Researcher: Which surface of the target, a phage associated protein from Neisseriaceae, does this 88-residue minibinder cover?

Target sequence: MKPKILYNGARPLIVLADEGESSDLEKELAAFRNDRQTVRKAAALEIIMERFAAGEKLPSAMFHEAGEADGLKVMEFIKQPIRIYAVPIPGTKGMLLLTHSVWKKWQKTKAADLKKAANAFNKLQISGAIKCLITD

Starting binder sequence: SVYEEHPIIEKRYNAIVAKVDKYGIDTSYVKNFIALYRHYEQVFAEFLASGGKSPKLREEVEEFQKDLYALMDRVEKRIRAVERRLAQ

The predicted pose of the binder on its target:
């Protein structure tokens, strides 16, 4: 598994994927794009994430702390009913690991999503790639 | 009106796609923009097929047009940044 920049800027947003493959989040975003009922929500979320990566301050309705799991802060980007979870990468200037999306239509416990985000960060940490992200 | 906005959007979309193709831009952001326009085309065609008489389709067309204007502004800025780098 290898980190990949999805939105570059002052605060890059990254995903974790195998070489030459799409991450789970990228596949989820592609699915939202291919549906008339969700394409506008996907477009709005990509704008929100691009604004964050550029260093813009976002209203709390669009981006805020969702909670904590395993001692890790978990943030979320929001365009109802879609949420995208992210974990701040320590030692960087605001970089986030984007982990997965949820659709409000399906009931999921908030704790399970926080844990899923923390697990994705643990994979990044085990990969040893954080040192490379800090020096760049 | 939605009828007046459509040819403006179509012209800007075609200009953007031409530059995306010229410069080989293949990012998630551009993919989302193209997908948004393609769904918009379908909605506008359905609105026309209704004889312009569906309030639900008219509202949907208006929502797509608003979102397309916002996204076109941002895509055009990114294209200008690419053009600046190529001119250096």
């Amino acid at each position: 598994m290898k980190p990949k920049i999805l939105y570059n800027g002052a605060r890059p947003l990254i995903v974790l994927a195998d070489e030459g493959e799409s991450s789970d989040l990228e596949k989820e975003l592609a699915a939202f794009r291919n549906d008339r009922q969700t394409v506008r929500k996907a477009a709005a979320l990509e704008i929100i994430m691009e604004r964050f990566a550029a260093g813009e301050k976002l209203p709390s309705a669009m981006f805020h702390e969702a909670g904590e799991a395993d001692g890790l802060k978990v943030m979320e980007f929001i365009k109802q009913p879609i949420r995208i979870y992210a974990v701040p990468i320590p030692g960087t200037k605001g970089m986030l690991l984007l982990t997965h999306s949820v659709w409000k239509k399906w009931q999921k416990t908030k704790a399970a999503d926080l844990k899923k985000a923390a697990n994705a960060f643990n994979k990044l940490q085990i990969s040893g790639a954080i040192k490379c992200l800090i020096t760049d | 009106s939605v009828y007046e906005e459509h040819p403006i959007i179509e012209k800007r979309y075609n200009a953007i796609v031409a530059k995306v193709d010229k410069y080989g831009i293949d990012t998630s952001y551009v993919k989302n923009f193209i997908a948004l326009y393609r769904h918009y085309e379908q909605v506008f065609a359905e609105f026309l097929a209704s004889g312009g008489k569906s309030p639900k389709l008219r509202e949907e067309v208006e929502e797509f047009q608003k979102d397309l204007y916002a996204l076109m502004d941002r895509v055009e800025k990114r294209i200008r940044a690419v053009e600046r780098r190529l001119a250096q």

Modeller: It covers a mostly helical patch, using its second and third helices. The target presents three arginines, R33, R36 and R40, a nonpolar strip of V39, A43 and I47, and the acidic E46 and E50. All structures and binding effects here are computed, and none has been checked by experiment.

Researcher: The starting design is the current lead. How does the binder substitution E63D affect binding?

Modeller: Predicted binding is essentially unaltered. On helix 3, either glutamate or the shorter aspartate rests against target R40 and forms a salt bridge with it, so both acids appear to have enough reach.

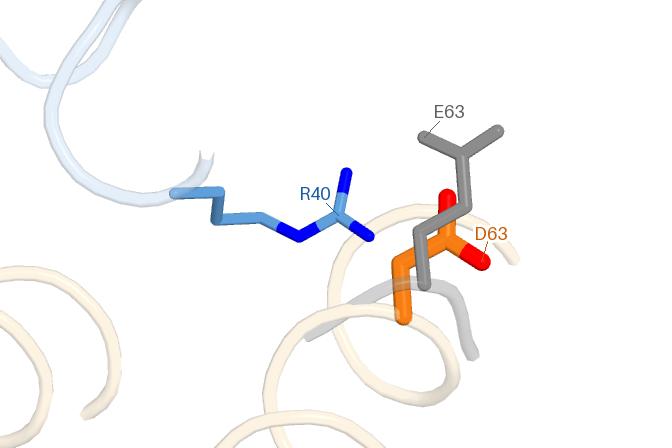
E63D beside target R40, with the old side chain in gray, the new one in orange and target residues in blue. Each close-up shows one of several predicted models, with close polar atoms joined by dashes; a bond that most other predictions lack is treated as absent in the text.

Researcher: Does the H39N candidate bind more or less avidly than the current lead?

Modeller: Less avidly, by prediction. The histidine on helix 2 hydrogen-bonds to the backbone of target R33 and lies against D35, R36 and V39. Asparagine bonds to the target's R36 backbone instead and loses D35. The ring probably spans this site better than a small amide.

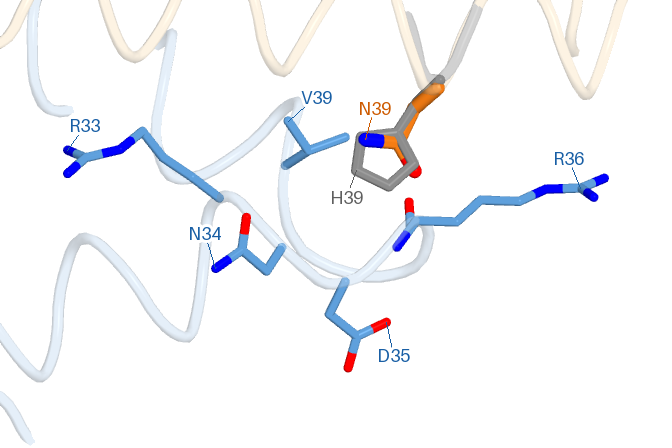
H39N with target R33, N34, D35, R36 and V39.

Researcher: Is binding gained or reduced with F64M?

Modeller: Reduced, in the model. Phenylalanine on helix 3 presses against target V39 and R40, whereas methionine only grazes R40. Binder L36 also loses its contact with target R40, and binder R78 its salt bridge to target E50. A broad, rigid ring seems to support packing that a flexible chain cannot.

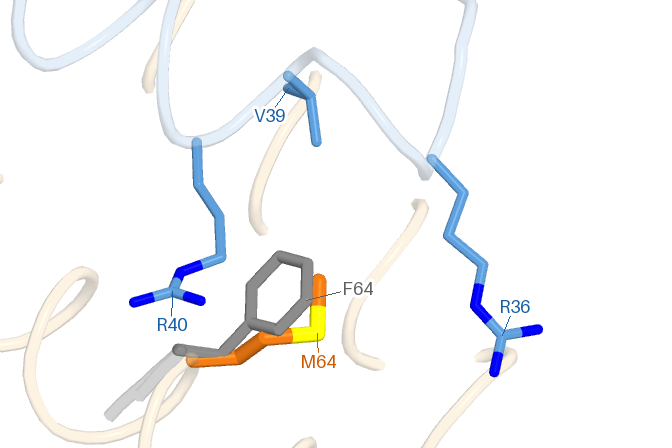
F64M with target R36, V39 and R40.

Researcher: Would L36F hurt the binder's grip?

Modeller: Yes, it is expected to weaken it. Leucine on helix 2 sits against target V39 and R40, and phenylalanine adds A43. However, binder S28 loses its hydrogen bond to target R33, and binder K31 comes close to that like-charged arginine. Although binder S28 and H39 gain contacts with target L6 and N34, respectively, the larger ring may disturb the fit.

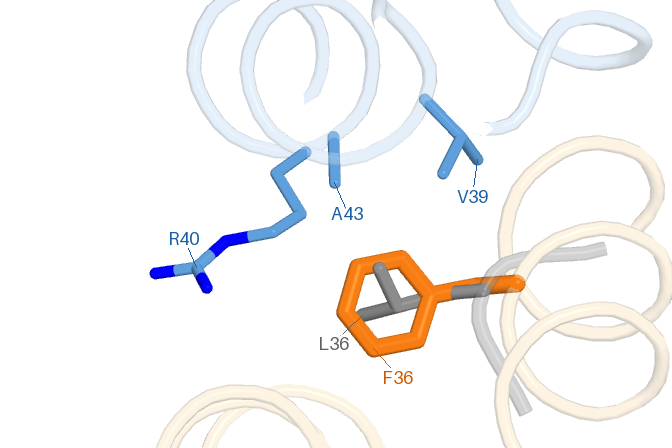
L36F with target V39, R40 and A43.

Researcher: Is R74K an upgrade?

Modeller: No, a predicted downgrade. Arginine on helix 3 leans on target I47 and forms a salt bridge with E50. Lysine keeps the charge and the I47 contact but loses the bridge, though that need not be the cause.

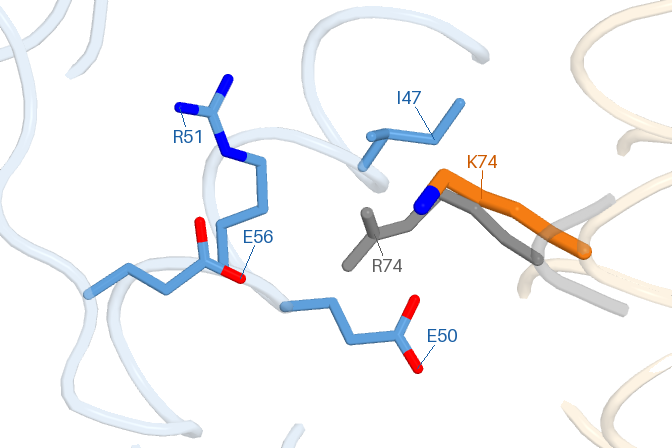
R74K with target I47, E50, R51 and E56.

Researcher: What effect does R78L have?

Modeller: Computed binding stays about the same. Leucine gives up this helix 3 position's salt bridge to target E50 and makes no lasting contact. Binder R74 gains a bridge to target E56, which may compensate, or the original pairing may simply contribute little.

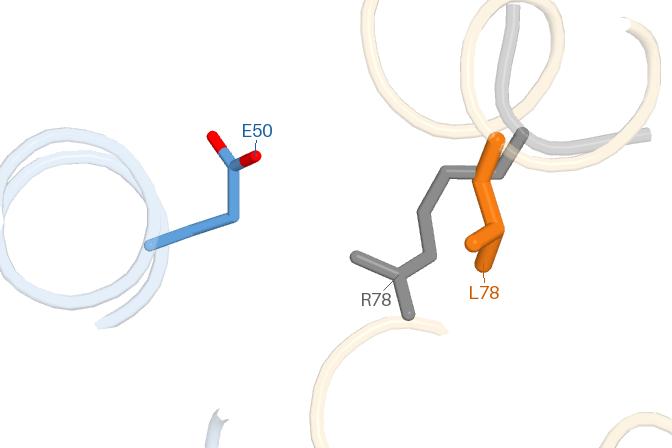
R78L with target E50.

Researcher: Does R74A bind more or less avidly than the current lead?

Modeller: Less avidly, the prediction says. Alanine loses both the packing against target I47 and the bridge to E50. A methyl group is presumably too short to reach the target from here.

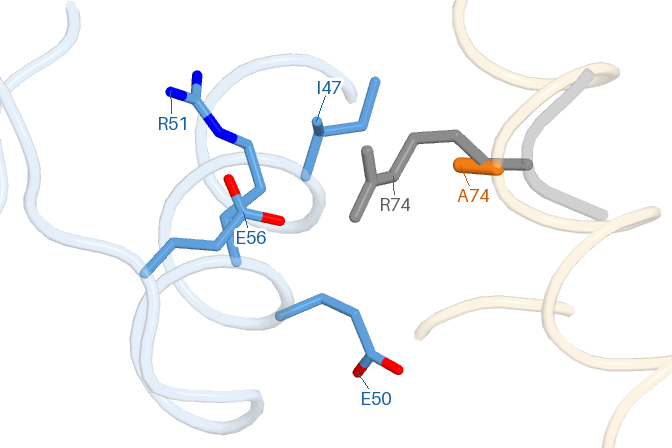
R74A with target I47, E50, R51 and E56.

Researcher: Does E60D gain binding or reduce it?

Modeller: It reduces predicted binding. Glutamate on helix 3 pairs with target R36, while aspartate holds no consistent contact. The charge is identical, so reach is the likely issue: the shortening tolerated at binder position 63 breaks the salt bridge here.

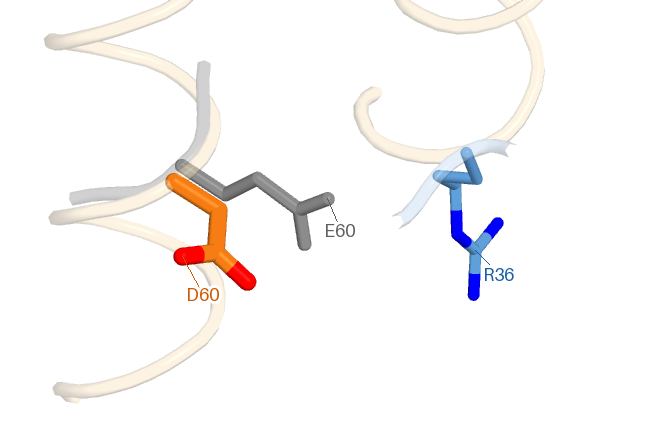
E60D with target R36.

Researcher: Would A35I loosen the binder's hold?

Modeller: Yes, modelled binding weakens. Both residues touch target R33 from helix 2, and binder R74 gains a bridge to target E56, so the contacts do not explain the loss. A branched side chain may be awkward in this space.

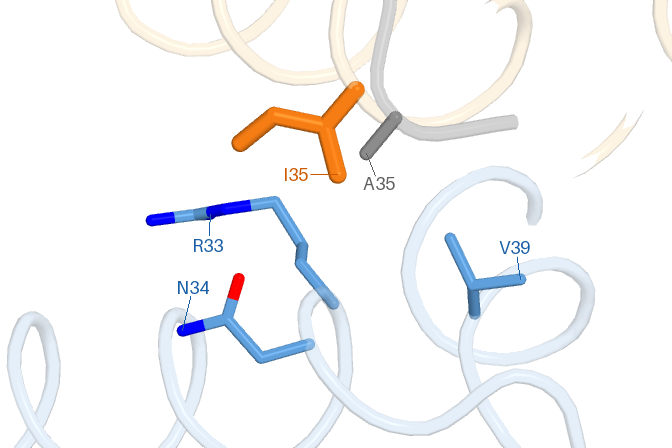
A35I with target R33, N34 and V39.

Researcher: Does L71I count as an upgrade?

Modeller: Yes, a predicted upgrade, and this candidate becomes the current lead. Both isomers meet target I47 from helix 3. Elsewhere, binder S28 gains contact with target L6, and binder R74 a bridge to target E56. Branching closer to the backbone may seat the helix better while keeping the contact nonpolar.

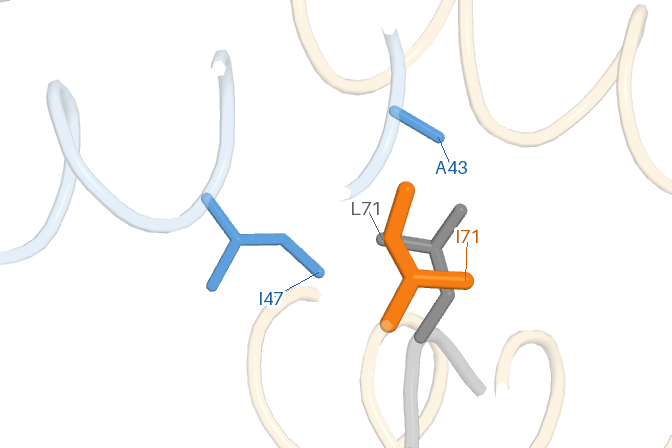
L71I with target A43 and I47.

Researcher: With L71I carried forward, how would you characterise R74E?

Modeller: Neutral, with predicted binding about level. Glutamate loses the bridges to target E50 and E56 but still lies against I47. Binder Y29, H39 and I71 gain contacts with target I47, N34 and A43, respectively, while binder S28 and E63 lose packing against target L6 and R40. Positive charge thus seems dispensable here, perhaps because the shifted packing compensates.

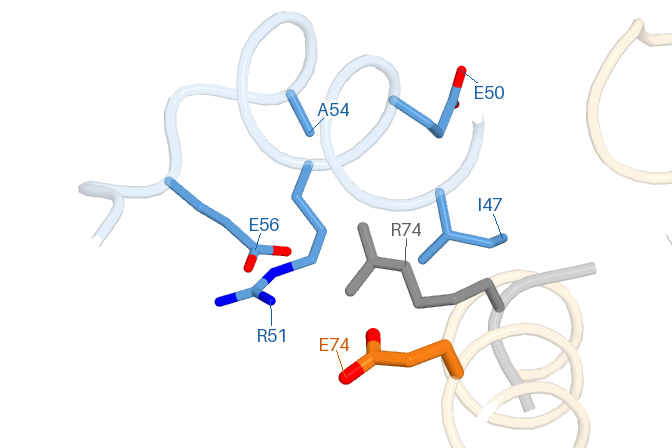
R74E with target I47, E50, R51, A54 and E56.

Researcher: Is the R78A candidate more or less avid than the current lead?

Modeller: About equally avid, as modelled. Alanine drops the bridge to target E50 and makes no stable contact of its own. Together with the leucine result, this suggests that the bridge adds little.

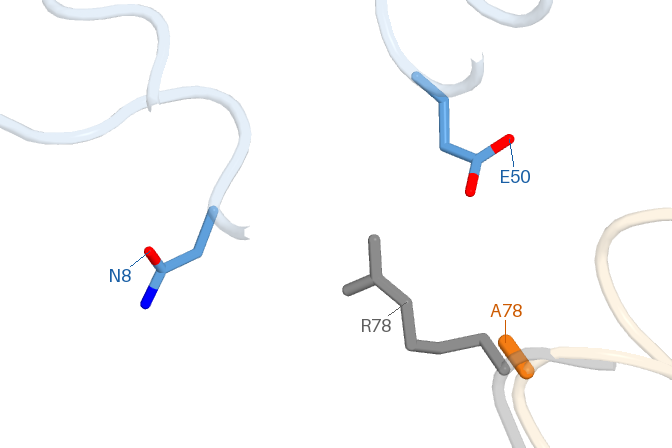
R78A with target N8 and E50.

Researcher: Is binding gained or reduced with L36I?

Modeller: Reduced, by prediction. Isoleucine still meets target V39 and R40, but binder S28, N32 and E63 lose packing against target L6, E46 and R40, respectively. Since both a larger residue and an isomer fare worse, the site appears to prefer leucine's particular shape.

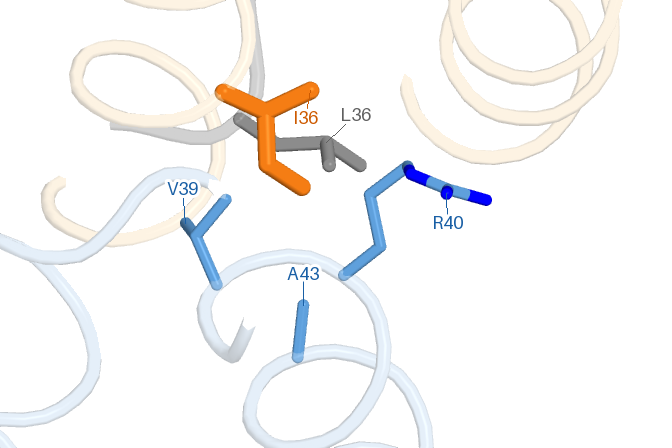
L36I with target V39, R40 and A43.

Researcher: Would R74K hurt the grip now that L71I is present?

Modeller: Yes, it is again expected to weaken binding. Lysine loses the bridges to target E50 and E56 and only brushes I47 and R51. Glutamate is tolerated without those bridges, so charge pairing alone cannot account for this position.

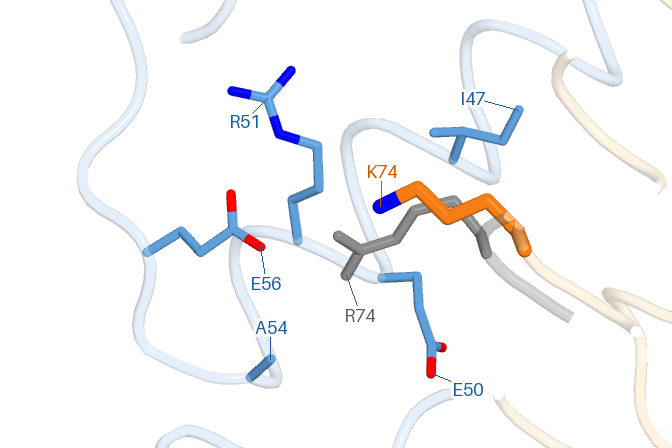
R74K in the L71I background, with target I47, E50, R51, A54 and E56.

Researcher: Is S28W an upgrade?

Modeller: No, a computed downgrade. Serine on helix 2 touches target L6 and hydrogen-bonds to target E46. Tryptophan spreads across target L6, Y7, E26, L29 and R33 but gives up that bond. Binder Y29 gains contact with target E46, while binder N32 and I71 lose target A43 and I47, respectively. The bulky ring may win its contacts at the expense of the central packing.

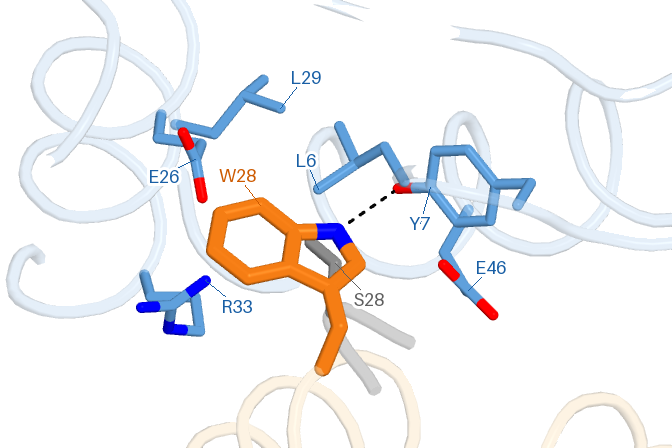
S28W with target L6, Y7, E26, L29, R33 and E46.

Researcher: What does N32G do to binding?

Modeller: Predicted binding improves greatly, making this the current lead. Asparagine on helix 2 contacts target R33, A43 and E46, with hydrogen bonds to that glutamate and the target's A42 backbone. Glycine hardly meets the target, yet binder S28 gains a hydrogen bond to target Y7, and binder Y29 settles against target E46 and I47. Removing the side chain plausibly lets the helix sit closer, outweighing the lost bonds and glycine's usual cost to helix stability.

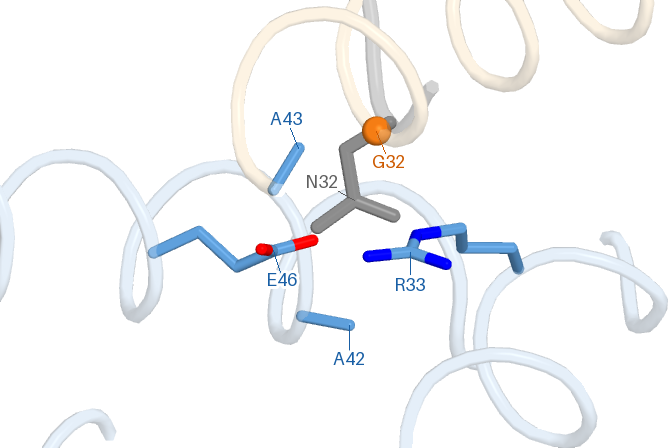
N32G with target R33, A42, A43 and E46.

Researcher: Which candidate is best overall?

Modeller: N32G/L71I, which is predicted to bind far better than the start, with a confidently modelled interface.

Its sequence is: SVYEEHPIIEKRYNAIVAKVDKYGIDTSYVKGFIALYRHYEQVFAEFLASGGKSPKLREEVEEFQKDLYAIMDRVEKRIRAVERRLAQ

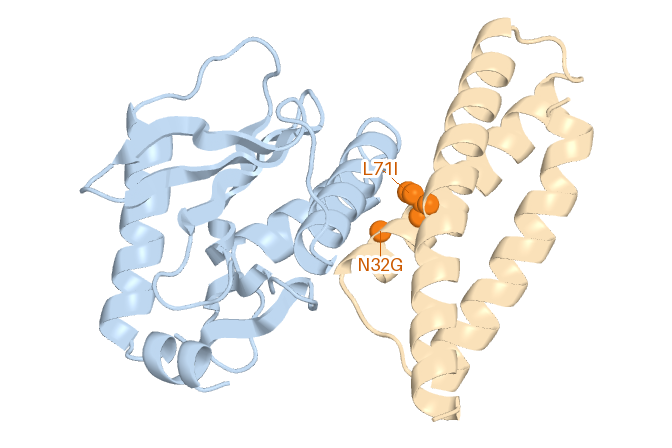
The whole final complex, with the target in pale blue, the binder in pale orange and N32G/L71I as orange spheres.

Researcher: What does this target want from a binder?

Modeller: The predictions favor a close fit along its nonpolar strip. On the binder, that means leucine at 36 and phenylalanine at 64 against target V39 and R40, and isoleucine at 71 against target A43 and I47. Helix 2 does best with glycine at 32, alanine at 35 and a small hydrogen-bonding serine at 28, alongside the rings of Y29 and H39.

Around that core, binder E46 and E60 pair with target R36, and binder E63 and D67 with target R40. Binder position 60 appears to need glutamate's length, while 63 accepts either acid. Position 78 is tolerant, and 74 accepts arginine or glutamate but fares worse with lysine or alanine. The predictions argue against added bulk at 28, 35 or 36, isoleucine at 36, and trading the rings at 39 and 64 for asparagine and methionine.